# Reading an Antibody Interface with a Nocardia ANTAR Domain-Containing Protein

Target, an ANTAR domain-containing protein from Nocardia (possibly a single domain of it): MSEPERTEALDRQLRLFCHLMLGSADAAEHMMRQIHRHALEHQVGQQDQRSERLRLFGIAADLCGVHPTAPP

Starting antibody Fv: VH: QVQLVQSGAEVKKPGASVKVSCKASGYIPDLYVDNWVRQAPGQGLEWMGWIFAQYDLTNYAQKVQGRVTMTADTSTSTAYMDLRSLRSDDTAVYYCARNSFEPESDTLSVWGQGTTVTVSS VL: DIVMTQTPLSLSVTPGQPASISCKSSQSLLTTNGDTYLYWYLQKPGQPPQLLIYKASNRYSGVPDRFSGSGSGTDFTLKISRVEAEDVGIYYCMQSVELPITFGQGTKVEIK

Here is the predicted structure of the unmutated complex.
């Protein structure tokens, strides 16, 4: 999977997660922008795909006000 | 390629509880959400809620809030829906339905065969 | 809650003829991202619902090309270009733009 395809897949996953948590597709789109802004402000070095997914979902969970017991 | 197989039919009296299981087999995606939808005899479809087991998160429809608990065992890929304080108008076929986080399937794309729950006095 | 209203509630169709089902929502299903969270399902007799169309106009994998969806905002249509015996059942529209997920009342399609 190319890097653009990987990024698109992760965005779809985050969007669906936010949609489910917030109950609104438009709220999810606003949250997606906040997630990406927050991720840039807390820049980290290069990461593998699993580590980046865990980081971004952690940001999403925090911003949505949820506390997962076992992240994927 | 994923299949959802549900537990068998139940007959209950008013005031009892029922627990329906939904076991997934075949391809299990990295992320998925299981929904519960019911259909009273001769009626349409009514969404009851969802569970995102990997994050232990749920969302219940207001009509069943307080009477329903959705749980899951990710080690066996099985979701459960427990409905308490049953009434005759809870008589329905109960379906589990899965969202995966793939293209084409960000909605209820895979459904179980249904579980008939009959509540009679 | 978003109310989904289907018309007609029942269709009787001669085999090989077209069929058209309308679904109207009480609120727009279009998001600021340009996606429309409208879905069509077929429930054949004795079976669970099966997905036909996702996001208003995209056929789900394995769905014959005689099925097509169209519309935007609050007004949507499912068309079957040539109805076959295997298309008998109840058709539902569904929205997932907001929770709770809601379905139309259903449209029963039969062959005459």
């Amino acid at each position: 999977m190319s890097e653009p395809e990987r990024t698109e897949a992760l965005d779809r996953q985050l969007r669906l997660f936010c949609h489910l948590m917030l109950g609104s597709a438009d709220a999810a789109e606003h949250m997606m922008r906040q997630i990406h802004r927050h991720a840039l402000e807390h820049q980290v070095g290069q990461q593998d795909q699993r580590s980046e997914r865990l980081r971004l979902f952690g940001i999403a969970a925090d911003l949505c006000g949820v506390h997962p017991t076992a992240p994927p | 390629q994923v299949q959802l197989v549900q537990s068998g039919a139940e007959v209950k009296k008013p005031g009892a509880s029922v627990k329906v299981s939904c076991k997934a087999s075949g391809y299990i995606p990295d992320l998925y959400v299981d929904n519960w939808v019911r259909q009273a005899p001769g009626q349409g479809l009514e969404w009851m809620g969802w569970i995102f087991a990997q994050y232990d998160l749920t969302n219940y429809a207001q009509k069943v809030q307080g009477r329903v608990t959705m749980t899951a065992d990710t080690s066996t890929s099985t979701a459960y829906m427990d409905l308490r304080s049953l009434r005759s108008d809870d008589t329905a076929v109960y379906y589990c339905a899965r969202n995966s986080f793939e293209p084409e399937s960000d909605t209820l794309s895979v459904w179980g065969q249904g579980t008939t729950v009959t509540v009679s006095s | 809650d978003i109310v989904m209203t289907q018309t007609p509630l029942s269709l009787s169709v001669t085999p090989g003829q077209p069929a058209s089902i309308s679904c109207k929502s009480s609120q727009s299903l279009l998001t600021t991202n340009g996606d429309t969270y409208l879905y069509w399902y077929l429930q054949k007799p004795g079976q669970p619902p099966q997905l036909l169309i996702y996001k208003a106009s995209n056929r789900y994998s394995g769905v014959p090309d005689r099925f097509s969806g169209s519309g935007s905002g609050t007004d949507f249509t499912l068309k079957i270009s040539r109805v076959e015996a295997e298309d008998v059942g109840i058709y539902y529209c569904m929205q997932s733009v907001e929770l709770p997920i809601t379905f139309g009342q259903g449209t029963k399609v039969e062959i005459k």

The site was mostly helical. Target Leu16, Phe17, Leu20 and Met21 formed a hydrophobic patch, with Gln13 and His19 nearby. A loop at Gly23 and Ser24 led into a helix bearing Ala25, Asp26 and Glu29, and another loop included Val66 through Thr69. The antibody's heavy chain (HC) faced the patch and the Val66 loop, while its light chain (LC) faced the stretch from His19 to Glu29.

Antibody residues carry an HC or LC label and are numbered sequentially along each chain. Every structure and binding outcome here was predicted by computer, and none was measured.

## 1. HC N99Q and LC Y37L

Should HC N99Q and LC Y37L be adopted, the prediction ran, the target would be held about equally tightly. In CDR-H3, HC Asn99 had only grazed target Leu16, and the longer glutamine grazed Leu16 and Leu20. In CDR-L1, LC Tyr37 had packed against target His19 and Ala25, which leucine scarcely reached. That loss carried no evident net cost, and the starting design remained the running best.

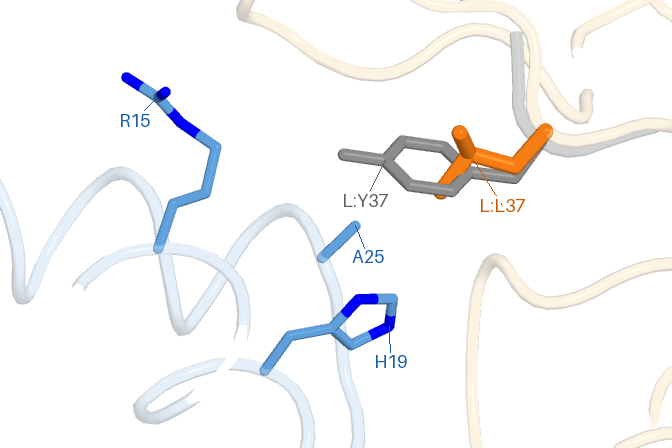
LC Y37L beside target Arg15, His19 and Ala25, with the old side chain in gray, the new one in orange and target residues in blue. Each close-up shows one of several predicted models, with close polar atoms joined by dashes; the text counts only contacts that most of the models share.

## 2. LC L99F

Applied to the running best, LC L99F favored predicted binding. LC Leu99, in CDR-L3, had rested against target Gly23 and shared a backbone-to-backbone hydrogen bond with it. Phenylalanine kept both interactions and also reached target His19 and Leu20.

Glycine has no side chain and so can leave room for a bulky neighbor. The larger ring probably used that room to cover the edge of the hydrophobic patch. The mutation was carried forward.

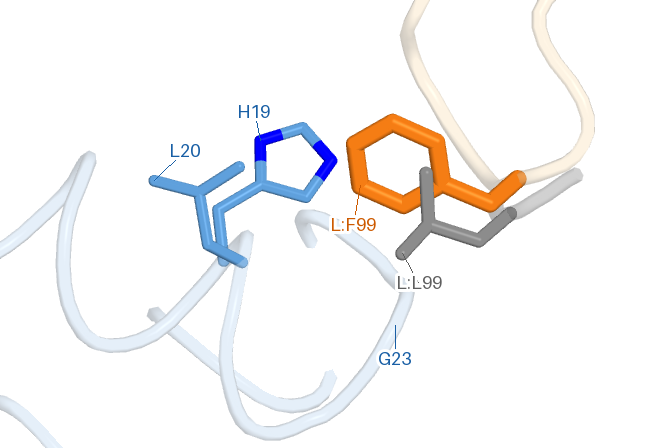
LC L99F with target His19, Leu20 and Gly23.

## 3. HC F101Y and LC F99E

Consider HC F101Y with LC F99E, which greatly worsened modelled binding. HC Phe101, in CDR-H3, had nestled among target Gln13, Leu16, Phe17 and Leu20, while LC Phe99 covered target His19, Leu20 and Gly23. The variant could not be placed reliably on the target, so its contacts were unknown.

Burying a hydroxyl or a carboxylate without a polar partner is costly, because each must give up its water. Either mutation might have suffered in this way, and neither was kept.

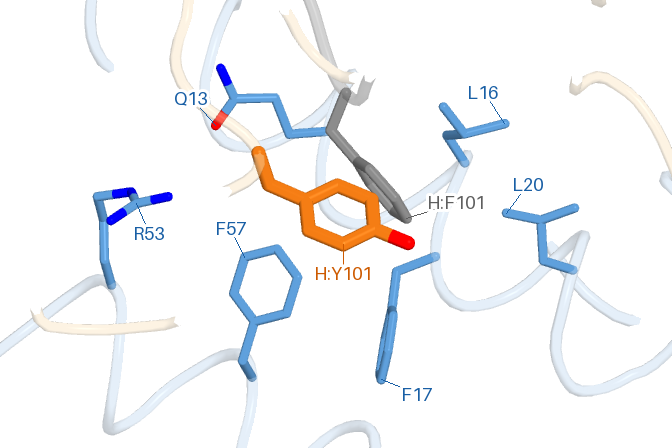
HC F101Y among target Gln13, Leu16, Phe17, Leu20, Arg53 and Phe57.

## 4. LC T32S and LC V97L

Next to the running best, the variant with LC T32S and LC V97L was predicted to bind about equally well. LC Thr32 had only brushed target Asp26 and Glu29, whereas serine made a backbone-mediated hydrogen bond to Asp26. LC Leu97 retained valine's hydrogen bonds to target His19 and Ala25. Those bonds involved backbone atoms, which may explain why a different side chain was tolerated. The running best was unchanged.

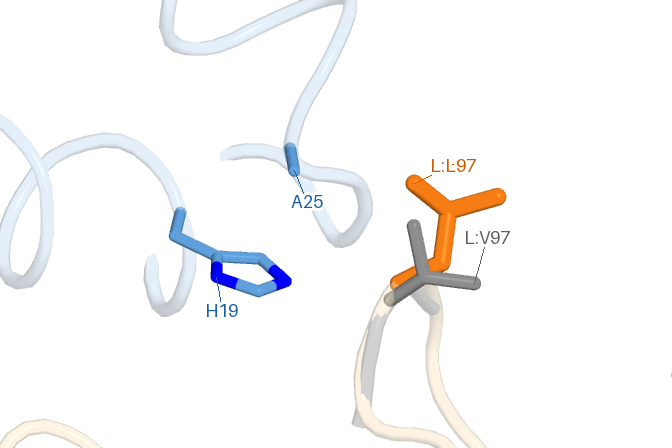
LC V97L near target His19 and Ala25.

## 5. HC D56N and LC T32N

The combined HC D56N and LC T32N change was roughly neutral for computed binding. HC position 56, in CDR-H2, skimmed target Thr69 whether it was charged or not. LC Asn32 replaced threonine's faint contacts with a backbone-mediated hydrogen bond to target Asp26, as serine had. An exposed hydrogen bond competes with water, perhaps explaining why neither variant gained from it. Both mutations were set aside.

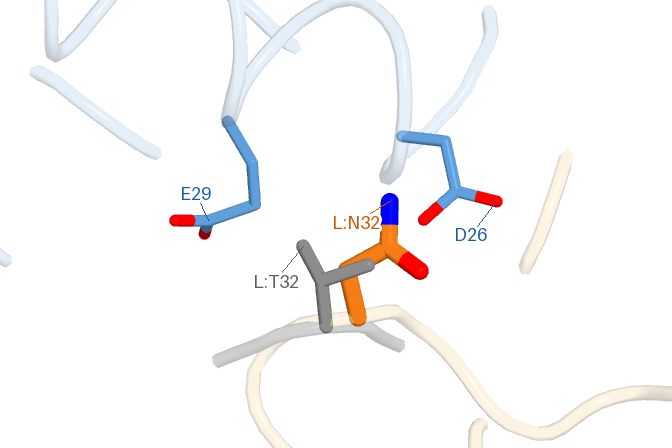
LC T32N with target Asp26 and Glu29.

## 6. HC F101D and LC F99S

Were HC F101D and LC F99S adopted, the target was expected to be held more weakly. The two phenylalanines had both touched target Leu20, and between them covered residues from Gln13 to Gly23. With small polar side chains in their place, no dependable binding geometry emerged. Lost hydrophobic burial was a likely cause, although the share of each position could not be separated. The running best kept both rings.

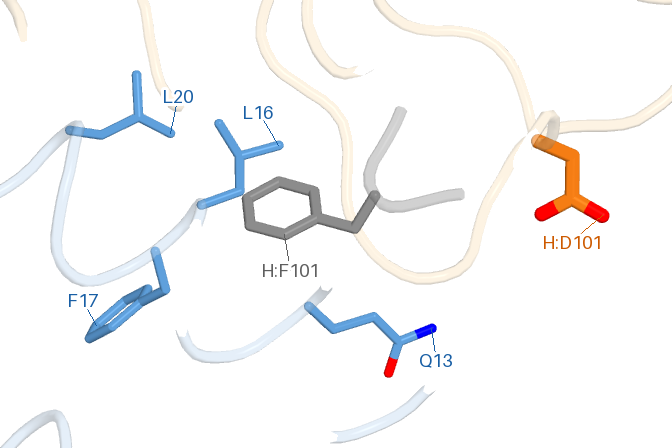
HC F101D, with the variant laid onto the earlier design's pose, beside target Gln13, Leu16, Phe17 and Leu20.

## 7. HC F52N and HC Y55V

Applied to the running best, HC F52N and HC Y55V strongly disfavored predicted binding. These CDR-H2 aromatics had both leaned on target Phe17, with HC Phe52 also meeting target Leu20 and HC Tyr55 meeting target Pro68. The variant's position on the target was too uncertain to assign contacts.

Asparagine is polar, and valine, though hydrophobic, is short. Together they probably could not replace the broad surface that the rings offered to target Phe17. The pair was dropped.

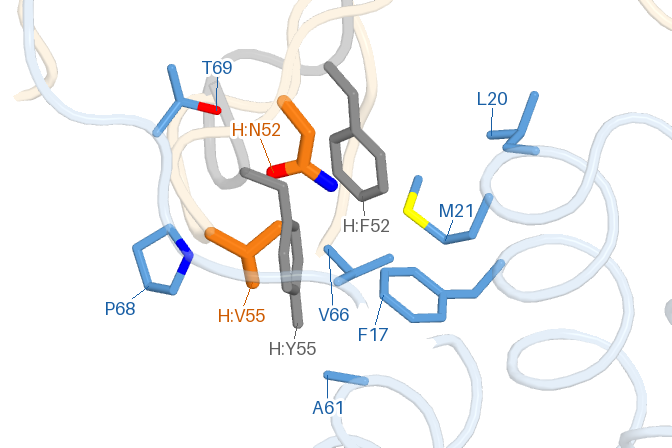
HC F52N and HC Y55V with target residues including Phe17, Leu20, Met21 and Pro68.

## 8. HC F52W

Consider HC F52W, which left modelled binding about where it was. Tryptophan preserved the packing against target Phe17 and Leu20 and extended it to Met21, but nearby HC Leu57 lost its contact with target Val66. The gain and loss may have offset each other. The position accommodated a larger aromatic without clear benefit, so phenylalanine stayed.

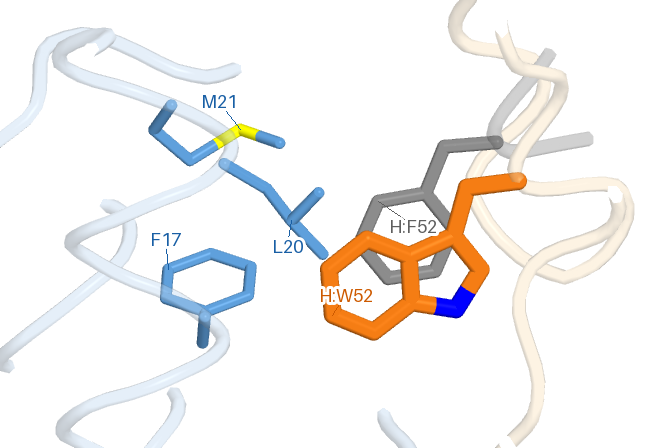
HC F52W against target Phe17, Leu20 and Met21.

## 9. HC Q54S and HC N99I

Next to the running best, the variant with HC Q54S and HC N99I was predicted to bind far better. HC Gln54, in CDR-H2, had hardly touched target Thr69 and Ala70. Serine formed hydrogen bonds with Thr69, including one between the two backbones. HC Ile99 packed against target Leu16, which asparagine had merely grazed, and HC Phe101 gained a backbone-mediated hydrogen bond to target Gln13.

The smaller serine may have let the two loops approach each other, while isoleucine plausibly suited a leucine neighbor better than asparagine or glutamine had. Neither mutation was tested alone, so the credit belonged to the pair. Both were carried forward.

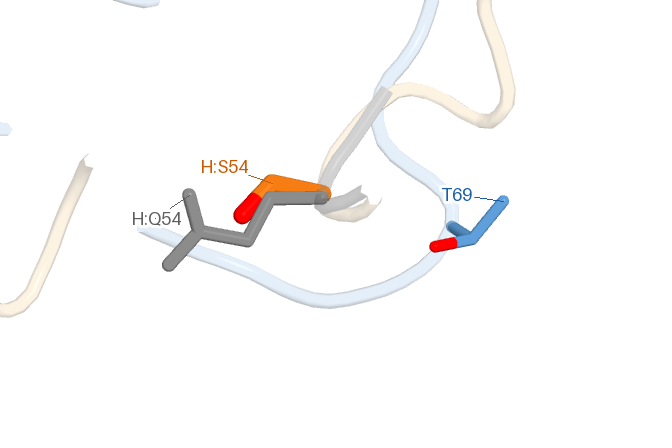
HC Q54S beside target Thr69.

## 10. HC F101M and HC E102Q

The HC F101M and HC E102Q change hurt computed binding. Methionine still met target Leu16 but lacked phenylalanine's packing with Gln13, Phe17 and Leu20, as well as the hydrogen bond to Gln13. HC Asp106 also lost its contact with target Leu16.

HC position 102 made no lasting target contact as either glutamate or glutamine. The missing ring was therefore the likelier cause, although an effect of the charge change could not be excluded. Neither mutation was retained.

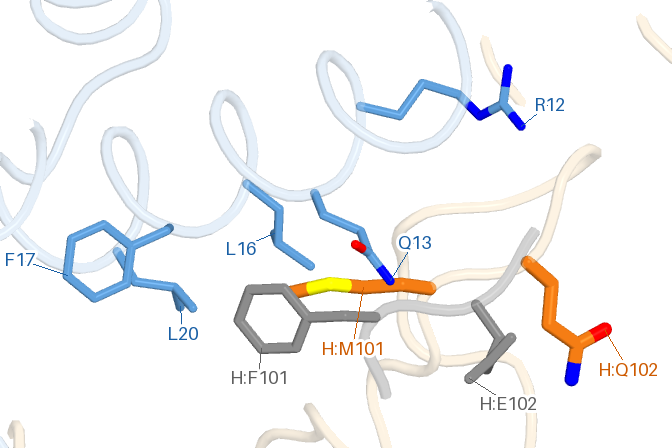
HC F101M and HC E102Q with target Arg12, Gln13, Leu16, Phe17 and Leu20.

## 11. HC S100F and LC N33K

Should HC S100F and LC N33K be adopted, the modelling suggested, the target would be held about as tightly as before. HC position 100 only brushed target Leu16, even with a ring in place of serine. LC Lys33 kept asparagine's contact with target Glu29 and added one with Arg15, but this brought two positive charges close together.

Elsewhere, HC Asp106 ceased packing against target Leu16, and LC Thr31 against target Ala25. These shifts brought no clear net effect, and the running best stood.

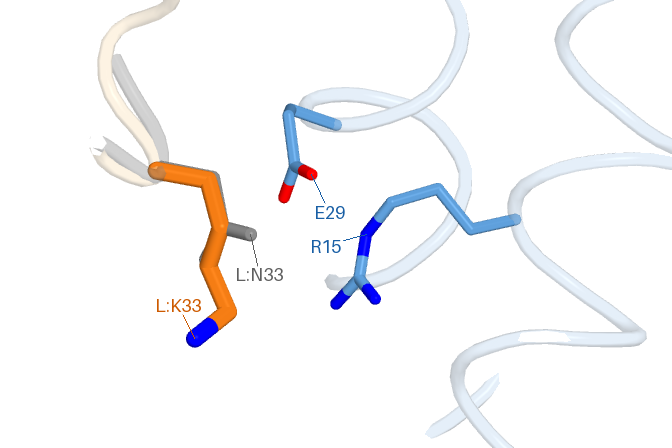
LC N33K with target Arg15 and Glu29.

## 12. LC N33Q

Applied to the running best, LC N33Q was essentially binding-neutral in the prediction. Where asparagine had packed against target Glu29 alone, glutamine also reached Arg15 and made a backbone-mediated hydrogen bond to Glu29. LC Thr31 and LC Thr32 gained hydrogen bonds to that glutamate too, while LC Thr31 lost its packing with target Ala25. The richer polar network may have done little more than replace bonds to water. It was not carried forward.

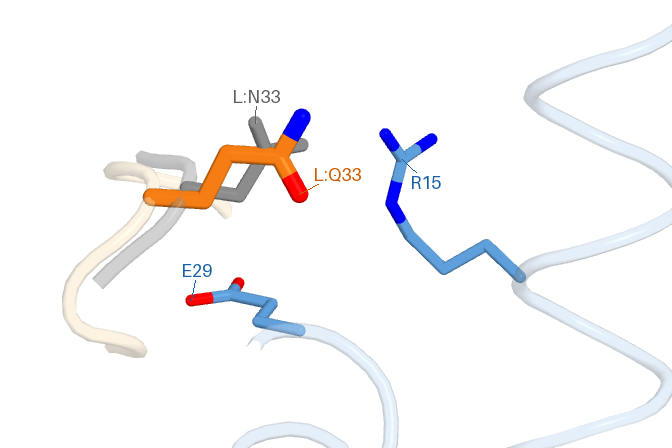
LC N33Q near target Arg15 and Glu29.

## 13. LC N33S and LC Y37F

Consider LC N33S with LC Y37F, which left expected binding largely alone. Serine maintained the contact with target Glu29, and phenylalanine lay against target His19 and Ala25 as tyrosine had. Neither the amide nor the phenolic hydroxyl appeared essential. The running best kept its original residues.

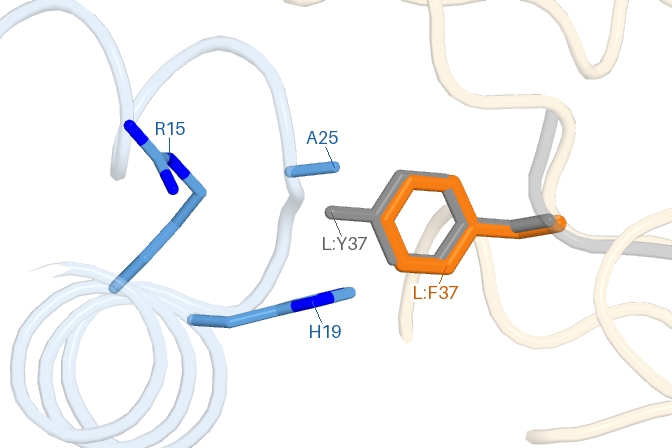
LC Y37F beside target Arg15, His19 and Ala25.

## 14. LC T31H and LC Y37D

Next to the running best, the variant with LC T31H and LC Y37D was predicted to bind worse. Histidine kept threonine's contact with target Ala25 and added Glu29. Aspartate scarcely reached target His19 and Ala25, where tyrosine had packed, and HC Asp106 lost its contact with target Leu16.

Leucine at LC position 37 had given up the same packing in trial 1 without an evident penalty, so that loss alone was a poor explanation. A partly buried negative charge, or the bulkier histidine, might have been responsible. Both mutations were discarded.

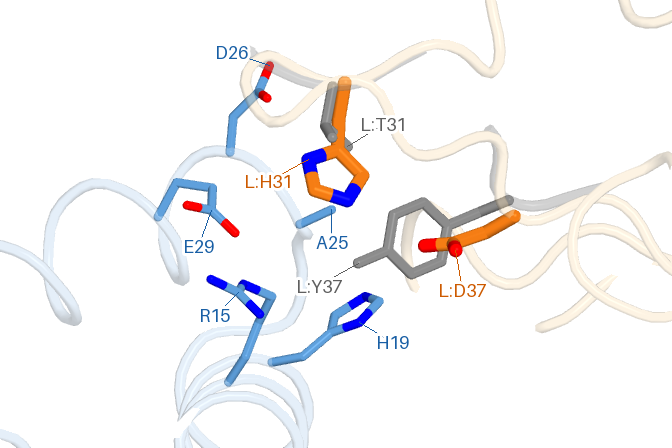
LC T31H and LC Y37D with target Arg15, His19, Ala25, Asp26 and Glu29.

## 15. HC L57A and LC T31A

The HC L57A and LC T31A change helped modelled binding. HC Ala57 retained leucine's contact with target Met21 but not with Val66, and HC Tyr55 gained packing against Met21. LC Thr31 had packed against target Ala25, whereas alanine only skimmed Ala25 and Asp26. Its neighbor, LC Thr32, now packed against target Asp26 and hydrogen-bonded to it.

The alanines' own contacts did not explain the gain. Trimming one or both side chains may have let their neighbors settle closer to the target. The two mutations were kept together.

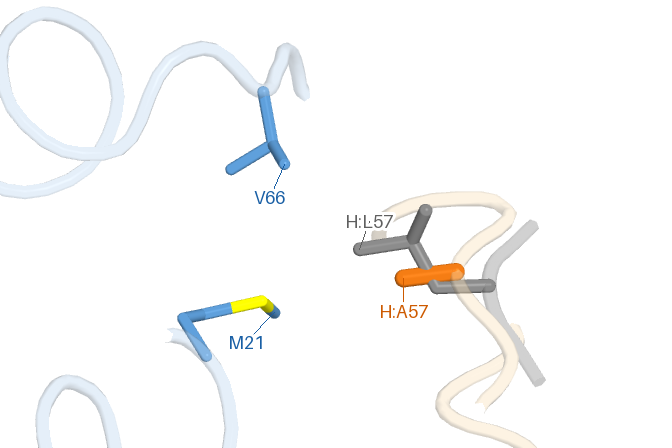
HC L57A with target Met21 and Val66.

## What the predictions favored

The best design came from trial 15 and carried HC Q54S, HC L57A, HC N99I, LC T31A and LC L99F. It was predicted to bind far better than the starting antibody.

Final antibody Fv: VH: QVQLVQSGAEVKKPGASVKVSCKASGYIPDLYVDNWVRQAPGQGLEWMGWIFASYDATNYAQKVQGRVTMTADTSTSTAYMDLRSLRSDDTAVYYCARISFEPESDTLSVWGQGTTVTVSS VL: DIVMTQTPLSLSVTPGQPASISCKSSQSLLATNGDTYLYWYLQKPGQPPQLLIYKASNRYSGVPDRFSGSGSGTDFTLKISRVEAEDVGIYYCMQSVEFPITFGQGTKVEIK

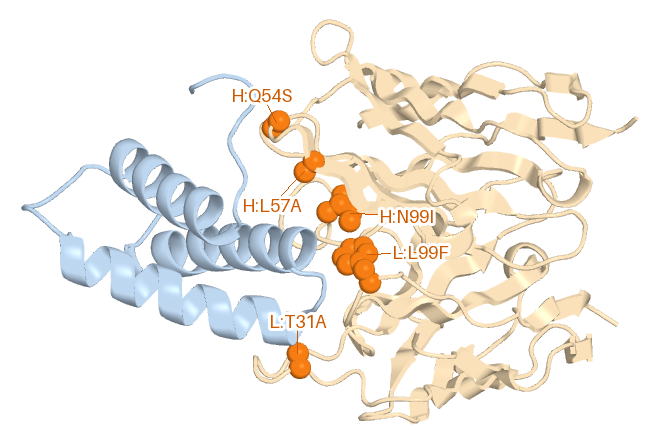
The whole final complex, with the target in pale blue, the antibody in pale orange and side chains that differ from the start as orange spheres.

The predictions favored aromatic cover over the target's hydrophobic patch: phenylalanine at HC 101 and LC 99, phenylalanine or tryptophan at HC 52, and tyrosine at HC 55. They also favored, as a pair, aliphatic HC Ile99 against target Leu16 and small HC Ser54 beside target Thr69. Alanines at HC 57 and LC 31 were likewise favored together.

LC Ser96, LC Val97 and LC Phe99 supplied backbone-mediated hydrogen bonds across target His19, Gly23 and Ala25. LC positions 32 and 33 accepted several polar side chains, though the extra hydrogen bonds from those substitutions brought no clear gain. LC position 37 accepted tyrosine, phenylalanine or leucine.

The changes to avoid, each seen only in combination, were more polar or charged replacements for HC Phe101 and LC Phe99, methionine at HC 101, removal of both rings at HC 52 and HC 55, and aspartate at LC 37 alongside histidine at LC 31.